# Varying a nanobody against a SnoaL-like protein

The surface this nanobody covered was a largely nonpolar stretch of a SnoaL-like domain-containing protein from Pseudomonadota. It took in one side of a helix, parts of several strands and some proline-containing loops, including the C-terminal tail.

Target sequence: MPDTETSTAAEPDYDRLLRANLDRVFNERDAGKRAAALDELFVDEPVMYEPNDVVRGRAAIADVAGKLLEQFGPTFRFSPAGVAVGHHGLGTLRWEAGPDGGPVAVTGTDVAEMVGGRIARLWVLLNPPST

Starting nanobody (VHH): QLQLVESGGGLVQAGGSLRLSCTASGSTVLAGWFRQGPGKEREFVAVILILWGVIYYVDSVKGRFTISRDNAKNTLYLQMNSLKSEDTAVYYCAAISSDETAKIYWGKGTRVTVSS

Co-folded model of the target and the binder:
């Protein structure tokens, strides 16, 4: 049985948490600020699932986020596409990403399992390109 | 700034094959092939999301077309097999540079004509 399903904790604010993950982790180019945001927003031993990789631990997630930003270039950013929704500890947020002020290059959905108001597991789901 | 040079287009009989190439002047993080047929809007054909290692194809080409990359040569390929008249189009290479102003760069296009 899930040990936290008793619902003794209030539902997390899915929109606040998932937007903060985009802005303060995946859009944050300062490694120290990104690490501090991970300490606040994620559980002690989180797991991030990417299409072709499993990233374990806050430090490893921070490193992936930093590499993505470095490789995408200095103006690339992720932006929410609507409001996050969730219940029973599962939240989702659609997003778009591309150069700031430019076209949308990629879109996706973050799906997160929350434990104690923090992200425990994060699935990064990428959409096919539009036709 | 990133430059993309396509090659490999031409006239081919239905059922035939062509291989398109696109050489980039620098590193890319997202790259793909798009096409525009007569009187139609441009549509994606195949895309590699390089940083995630993910490949997408439009349904009409699945099983017939294969996208691939040679990272050492900064070259993107599209192997087109079992060509149909519906594949007639100008094929464009597109990419996002990893090193410069983040924007989408397009090649000039290469024409593919499939005759019956």
């Amino acid at each position: 049985m899930p040990d936290t399903e008793t619902s003794t904790a209030a539902e997390p604010d899915y929109d606040r948490l998932l937007r903060a993950n985009l802005d303060r982790v995946f859009n944050e180019r300062d490694a120290g600020k990104r690490a501090a945001a991970l300490d606040e927003l994620f559980v002690d031993e989180p797991v991030m699932y990417e299409p072709n990789d499993v990233v374990r631990g806050r430090a490893a997630i921070a490193d992936v986020a930093g590499k993505l930003l470095e490789q995408f270039g200095p103006t690339f950013r992720f932006s929410p596409a609507g409001v996050a929704v969730g219940h029973h500890g599962l939240g989702t947020l659609r997003w778009e990403a591309g150069p700031d002020g430019g076209p949308v290059a990629v879109t996706g959905t973050d799906v997160a399992e929350m434990v104690g108001g923090r992200i425990a597991r994060l699935w990064v789901l990428l959409n096919p390109p539009s036709t | 700034q990133l430059q993309l040079v396509e090659s490999g287009g031409g006239l081919v009989q239905a059922g035939g094959s062509l291989r398109l190439s696109c050489t980039a002047s620098g590193s890319t993080v997202l790259a793909g092939w798009f096409r525009q047929g007569p009187g139609k809007e441009r549509e994606f054909v195949a895309v590699i999301l390089i940083l995630w290692g993910v490949i997408y194809y439009v349904d009409s080409v699945k099983g017939r077309f294969t996208i691939s990359r040679d990272n050492a040569k900064n070259t993107l390929y599209l192997q087109m097999n079992s060509l149909k008249s519906e594949d007639t189009a100008v094929y464009y290479c597109a990419a996002i540079s990893s090193d410069e102003t983040a924007k989408i760069y397009w090649g000039k296009g290469t024409r593919v004509t499939v005759s019956s």

Every structure and binding outcome here came from computation, with nothing measured. Residues are numbered sequentially along each chain, not by an antibody scheme. Each variant was made from, and compared with, the best design at that point, called the parent sequence.

## The tail and the helix

The first variant changed binder Tyr56 to Phe. The tyrosine had hydrogen-bonded to the backbone of target Leu126 and lain along Asn127, Pro128 and Pro129. The substitution yielded a binder predicted to grip the target more firmly, and it was carried forward. Phe56 kept the tail contacts and traded the hydrogen bond for packing against Leu126, so the hydroxyl may not have repaid the cost of shedding water.

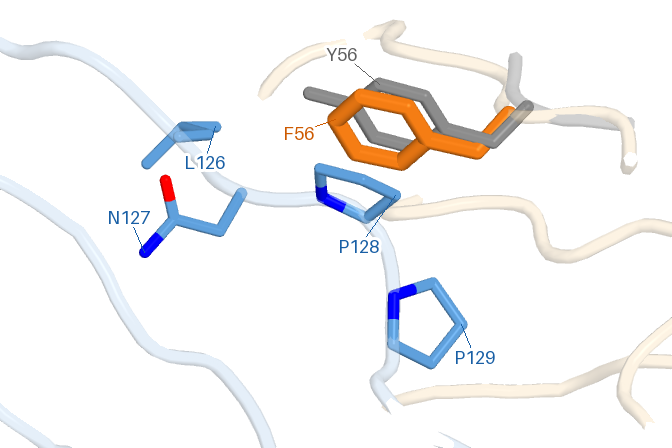
Tyr56 to Phe beside target Leu126 through Pro129, with the old side chain gray, the new one orange and target residues blue. Here and below, any dashes link polar atoms that lie close in one sampled model; some don't hold up in repeat predictions, and the text doesn't count them.

Next came binder Val29 to Ala with Val47 to Pro, replacing valines that touched target Phe72 and Pro129, respectively. Per the model, the pair probably lowered affinity sharply, and it was dropped. The binder could no longer be placed reliably. Alanine offers less surface and proline can disrupt a strand, but neither was tested alone.

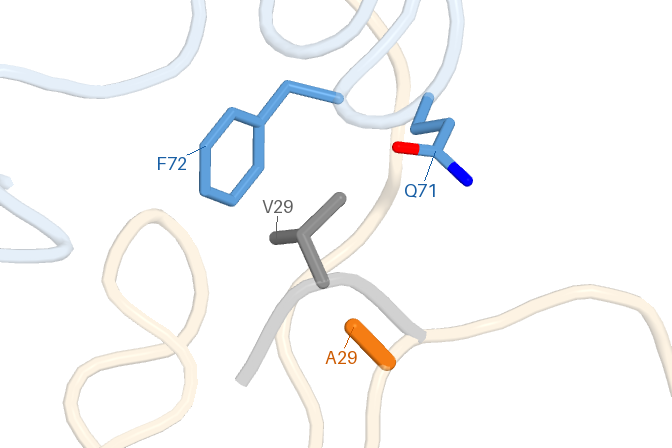
Val29 to Ala, laid onto the parent's pose, near target Gln71 and Phe72.

Binder Leu30 rested against target Ala105. When the binder was modified through Leu30 to Phe, its predicted affinity held about steady, and the parent sequence stayed. The ring only grazed Ala105, apparently finding little use for its extra surface in this setting.

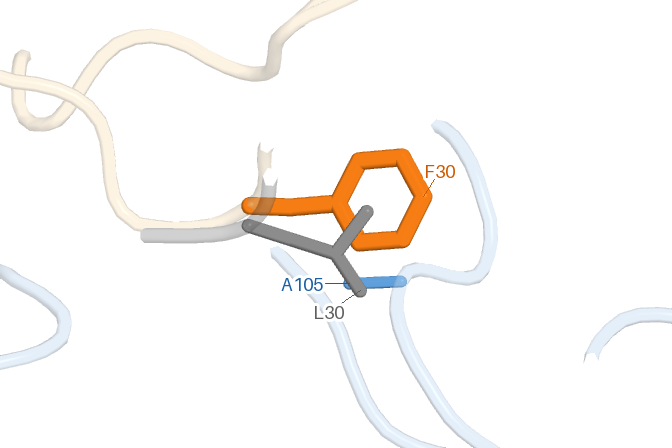
Leu30 to Phe beside target Ala105.

Binder Leu51 to Val was combined with Phe56 to Arg. Leu51 had met Leu68, Gln71 and Phe72 on the target helix, while Phe56 covered target Leu126 through Pro129. The thing to know about this pair is that it weakened the modelled interaction and was not kept. Val51 retained its partners, but Arg56 reached only Pro128 and Pro129. Binder Val47 also lost target Pro129, and binder Leu49 lost Leu126, suggesting a general loosening around the tail.

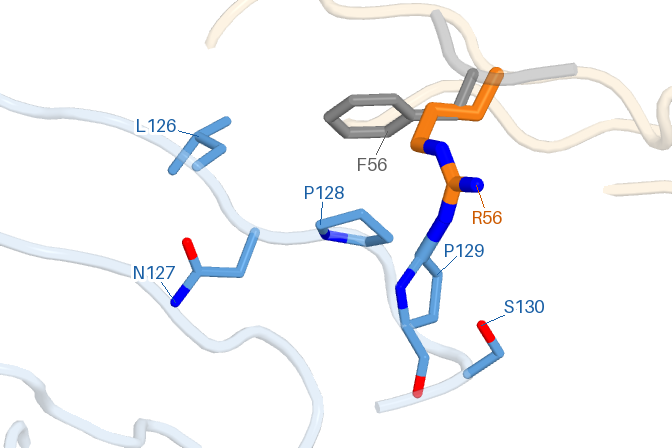
Phe56 to Arg beside target Leu126 through Ser130.

Binder Phe56 to Arg was then tried alone, removing the same ring from the target's tail. Computationally, this binder compared very unfavorably with the parent sequence and was discarded. No dependable binding geometry emerged. A flexible, charged side chain seemed a poor replacement for the ring, although the contacts did not explain why it did less harm alongside Val51.

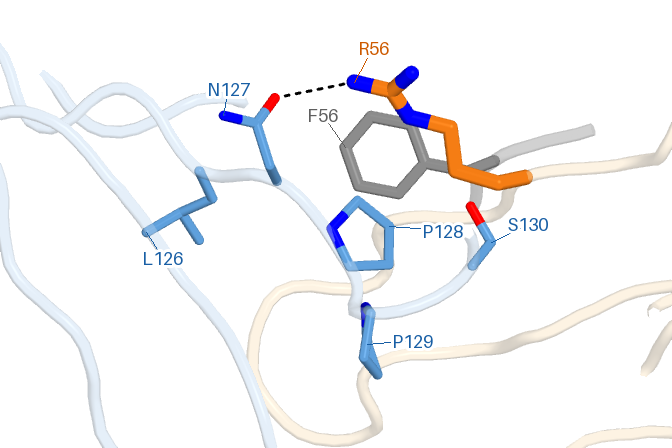
Phe56 to Arg as a single substitution, with target Leu126 through Ser130.

## The strand surface and its flanking loops

Binder Leu49 to Asn came with Ala102 to Phe. The leucine had touched target Val106 and Leu126, and the alanine target Pro99. Together they yielded a binder expected to grip far less firmly, so neither was retained. The model could not settle on a complex. A polar amide among nonpolar strand residues, or crowding near Pro99, could have been responsible.

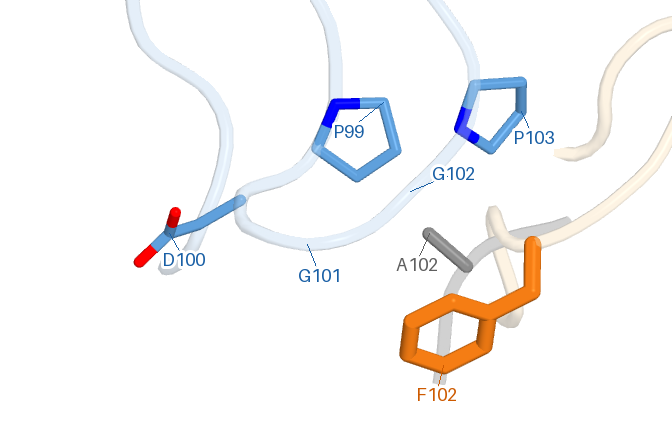
Ala102 to Phe beside the target loop from Pro99 to Pro103.

Binder Trp52 to Asp replaced a residue that spanned target Leu68, Phe72, Val106 and Leu126 and made a backbone hydrogen bond to target Asn52. Per the model, it probably cut affinity greatly, and tryptophan stayed. The variant's placement was uncertain. The indole had bridged helix and strands, a job that a small carboxylate, costly to bury, presumably could not do.

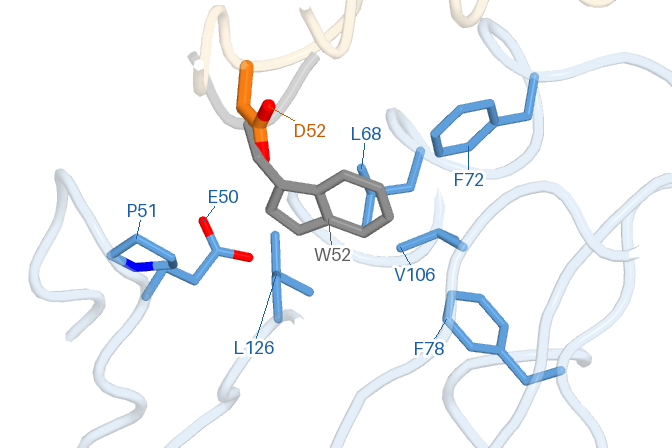
Trp52 to Asp, laid onto the parent's pose, amid target residues including Leu68, Phe72, Val106 and Leu126.

Binder Val29 touched target Phe72, and binder Leu49 touched target Val106 and Leu126. With the binder modified through Val29 to Trp and Leu49 to Val, predicted affinity fell, and the parent sequence stood. Trp29 hydrogen-bonded to the Phe72 backbone and met target Phe72, Phe76 and Ala105. However, Val49 lost Val106, as did binder Trp52, which picked up target Pro51. The losses on the strand may have outweighed the gains.

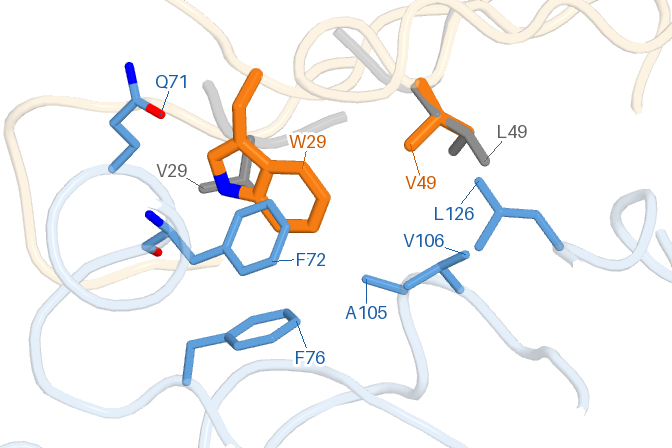
Val29 to Trp and Leu49 to Val, with target residues including Phe72, Phe76, Val106 and Leu126.

Binder Phe56 to Tyr, at the ring covering target Leu126 through Pro129, was paired with Ile104 to Leu, next to target Pro103. The main point about this pair is that it weakened the predicted interaction and was set aside. Tyr56 hydrogen-bonded to the backbones of Leu126 and Asn127 but gave up packing against Leu126, while Leu104 scarcely reached Pro103. This agreed with the earlier preference for phenylalanine, though either substitution could have contributed.

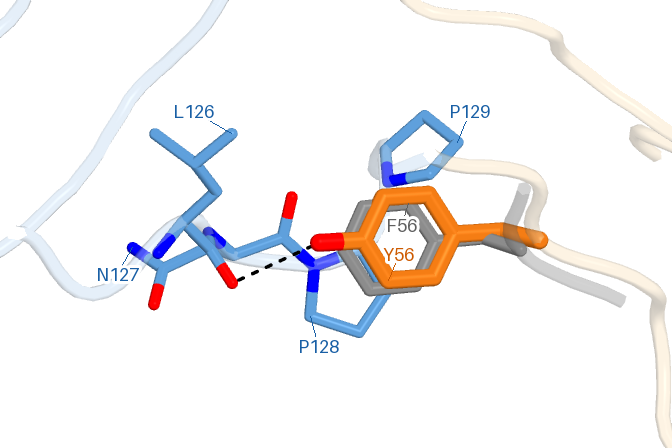
Phe56 to Tyr beside target Leu126 through Pro129.

Binder Val47 to Lys altered a contact with target Pro129. Computationally, the binder carrying it bound less favorably than the parent sequence, which was retained. Lys47 still touched Pro129 and added a hydrogen bond to the backbone of target Ala105. Partly burying a charge probably cost more than that bond returned.

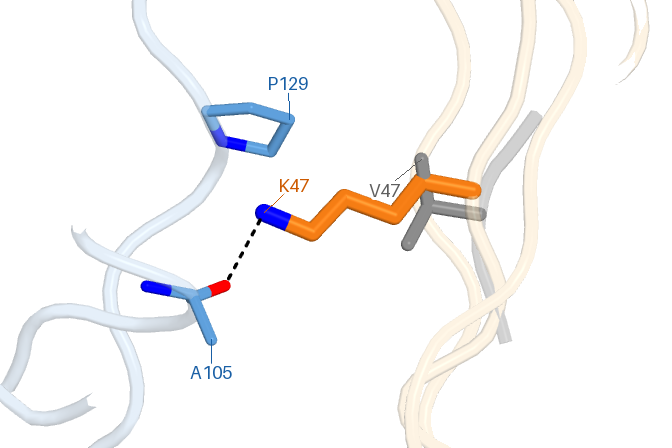
Val47 to Lys with target Ala105 and Pro129.

Binder Val47 to Phe and Ile104 to Leu changed the residues facing target Pro129 and Pro103, respectively. They yielded a binder with a much weaker predicted grip, and both were dropped. Phe47 found no partner beyond Pro129, and Leu104 again only brushed Pro103. The ring may have been too bulky, but the contacts alone did not explain so large a loss.

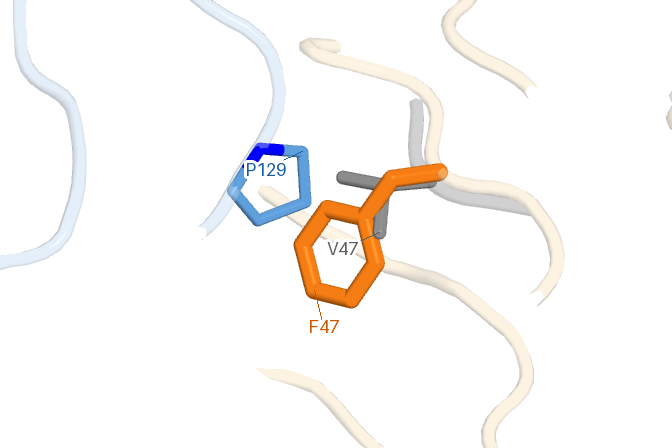
Val47 to Phe beside target Pro129.

## Around target Phe72 and Pro99

Binder Gly53 to Glu arrived with Ile96 to Tyr. The glycine had made a backbone hydrogen bond to target Asn52, and the isoleucine had touched target Pro99, Pro103 and Ala105. Per the model, the pair probably boosted affinity, and both entered the parent sequence. Glu53 kept the backbone bond, while Tyr96 lay against target Phe72 and Pro99 and hydrogen-bonded to the Phe72 backbone. Binder Phe44 gained target Pro128, and binder Ser98 gained Phe72. The contacts changed more at position 96, but the two substitutions were never separated.

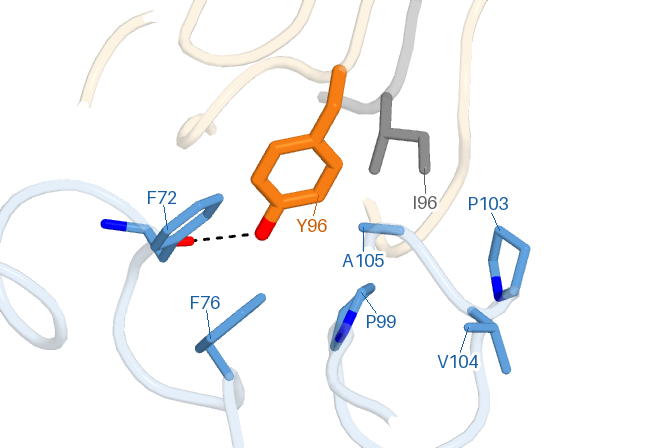
Ile96 to Tyr among target residues including Phe72, Phe76, Pro99 and Ala105.

Binder Tyr96 now linked target Phe72 and Pro99, and binder Ile104 still met target Pro103. When the binder was modified through Tyr96 to Thr and Ile104 to Leu, its computed affinity fell steeply, and the variant was abandoned. Thr96 made no lasting contact, Leu104 hardly met Pro103, and binder Ser98 lost Phe72. Threonine was probably too short to span the gap, though Leu104 may have shared the blame.

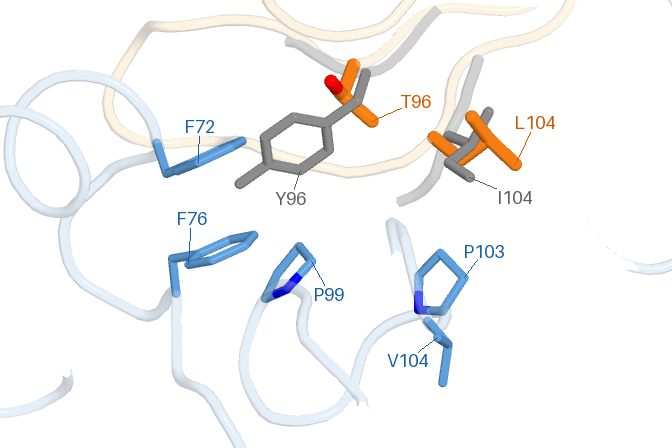
Tyr96 to Thr and Ile104 to Leu, with target residues including Phe72, Pro99 and Pro103.

Binder Leu49 to Met, at a contact with target Leu126, accompanied Tyr96 to Trp, between target Phe72 and Pro99. What mattered about these substitutions was that they weakened the modelled interaction, so neither stayed. Met49 touched target Val106 in place of Leu126. Trp96 added target Phe76 and Ala105 but lacked the hydrogen bond to Phe72. Broader coverage apparently did not make up for what was lost.

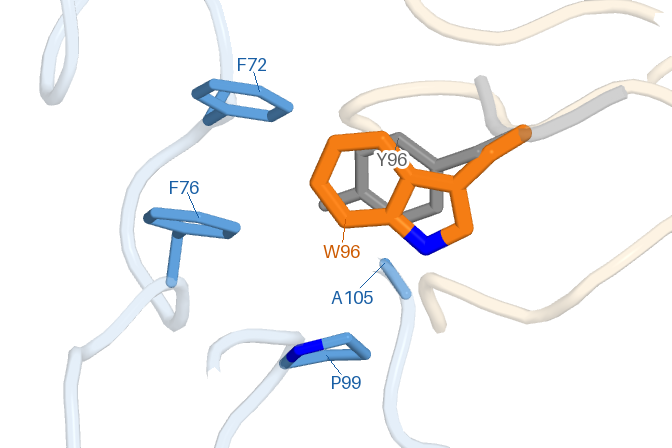
Tyr96 to Trp with target Phe72, Phe76, Pro99 and Ala105.

Binder Leu51 to Thr was paired with Tyr96 to Leu. Leu51 had lain against target Leu68, Gln71 and Phe72, and Tyr96 against Phe72 and Pro99. Computationally, this binder bound comparably to the parent sequence, which remained in place. Thr51 lost Leu68, while Leu96 touched target Phe72, Phe76 and Pro99 without a hydrogen bond. Binder Ser98 and Ala102 lost their contacts with Phe72 and Pro99, respectively. The tie suggested that well-fitted nonpolar packing could stand in for the tyrosine's bond.

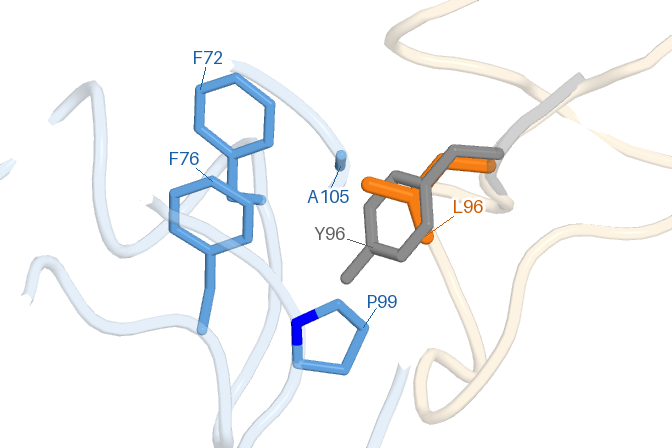
Tyr96 to Leu with target Phe72, Phe76, Pro99 and Ala105.

Binder Val47 to Tyr and Ala102 to Tyr enlarged the residues touching target Pro129 and Pro99, respectively. They yielded a binder predicted to hold on far less firmly, and were not kept. Tyr47 still met only Pro129. Tyr102 hydrogen-bonded to the backbones of target Phe72 and Gly73 and nestled against them, Phe76 and Pro99. Binder Leu49 gained target Val106, but binder Ser98 lost Phe72 and binder Ile104 lost Pro103. As with Phe47, added bulk may have disturbed the fit.

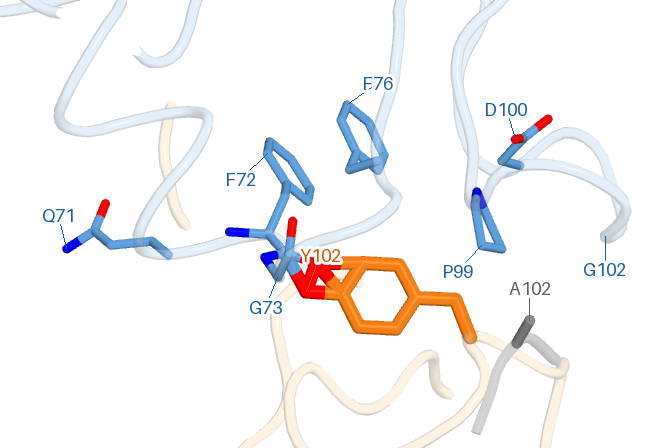
Ala102 to Tyr among target residues including Phe72, Gly73, Phe76 and Pro99.

## Where the helix meets the strands

Binder Val29 to Leu came with Leu30 to Phe. Both old residues touched target Phe72 by this stage, and Leu30 also met target Ala105. Per the model, the pair probably raised affinity, and it was carried forward. Leu29 reached target Gln71 as well as Phe72, and Phe30 sat among target Phe72, Phe76, Ala105 and Val106. Binder Ile104 gained Ala105, while binder Ala102 lost Pro99. Phe30 had earlier made little difference alone, so its fuller packing may have depended on Leu29 or on the intervening substitutions.

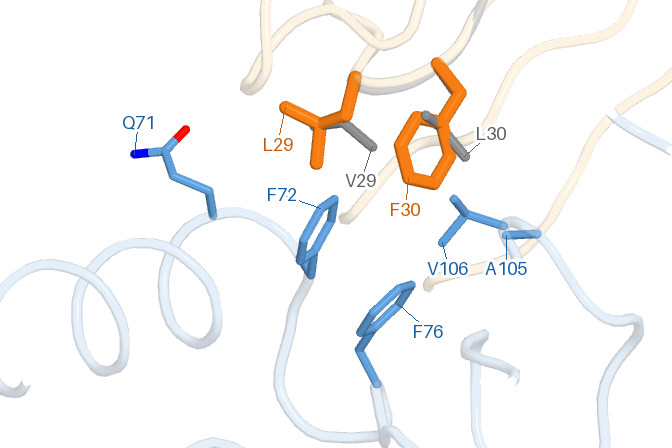
Val29 to Leu and Leu30 to Phe with target Gln71, Phe72, Phe76, Ala105 and Val106.

Binder Trp52 still bridged target Leu68, Phe72, Val106 and Leu126 and kept its backbone bond to target Asn52, while binder Ile104 touched target Pro103 and Ala105. With the binder modified through Trp52 to Ile and Ile104 to Val, predicted affinity fell sharply, and the variant was rejected. No trustworthy arrangement of the complex was found. Nonpolar character alone may not have sufficed at position 52, although shortening residue 104 could also have mattered.

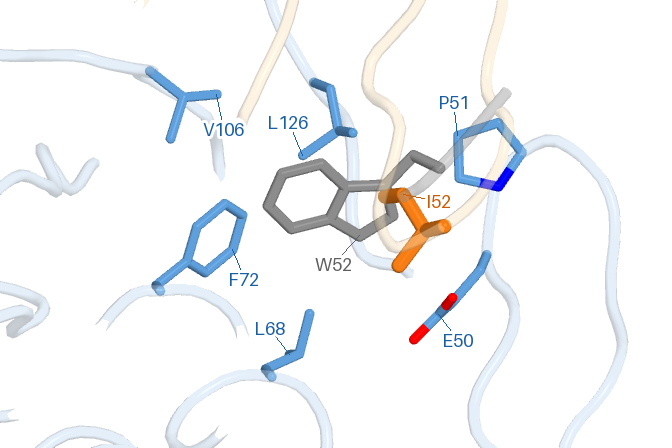
Trp52 to Ile amid target residues including Leu68, Phe72, Val106 and Leu126.

## The interface as a whole

The best design carried Val29 to Leu, Leu30 to Phe, Gly53 to Glu, Tyr56 to Phe and Ile96 to Tyr. It was predicted to bind far better than the starting nanobody, with a confidently modelled interface.

Final sequence: QLQLVESGGGLVQAGGSLRLSCTASGSTLFAGWFRQGPGKEREFVAVILILWEVIFYVDSVKGRFTISRDNAKNTLYLQMNSLKSEDTAVYYCAAYSSDETAKIYWGKGTRVTVSS

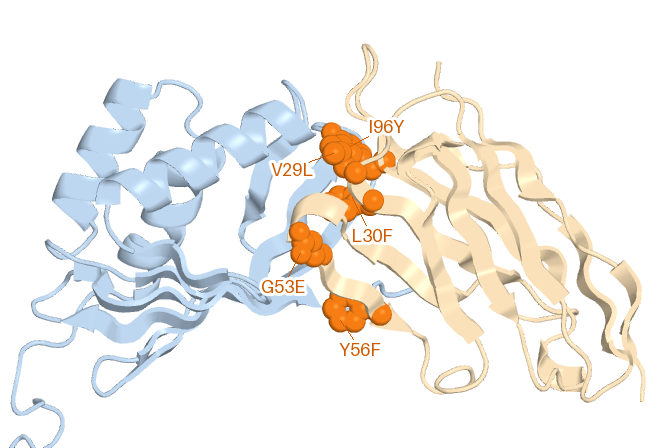
The final complex, with the target pale blue, the binder pale orange and side chains that differ from the start as orange spheres.

The predictions favored nonpolar and aromatic side chains fitted around target Phe72 and along the tail. On the binder, that meant Trp52 bridging helix and strands, Phe56 covering target Leu126 through Pro129, and Leu29, Phe30 and Tyr96 surrounding Phe72. Leucine at 96 was tolerated together with threonine at 51, and position 53 bonded through its backbone as either glycine or glutamate. The predictions also favored a compact valine at 47 and keeping Leu49, Ala102 and Ile104, though those three were only changed in pairs with other substitutions.

They disfavored charge at binder positions 47, 52 and 56, as well as variants with rings at 47 or 102, a smaller residue at 52 or threonine at 96. Several variants gained hydrogen bonds yet lost predicted affinity, so on this surface a new bond appeared worthwhile only when the surrounding packing also fitted.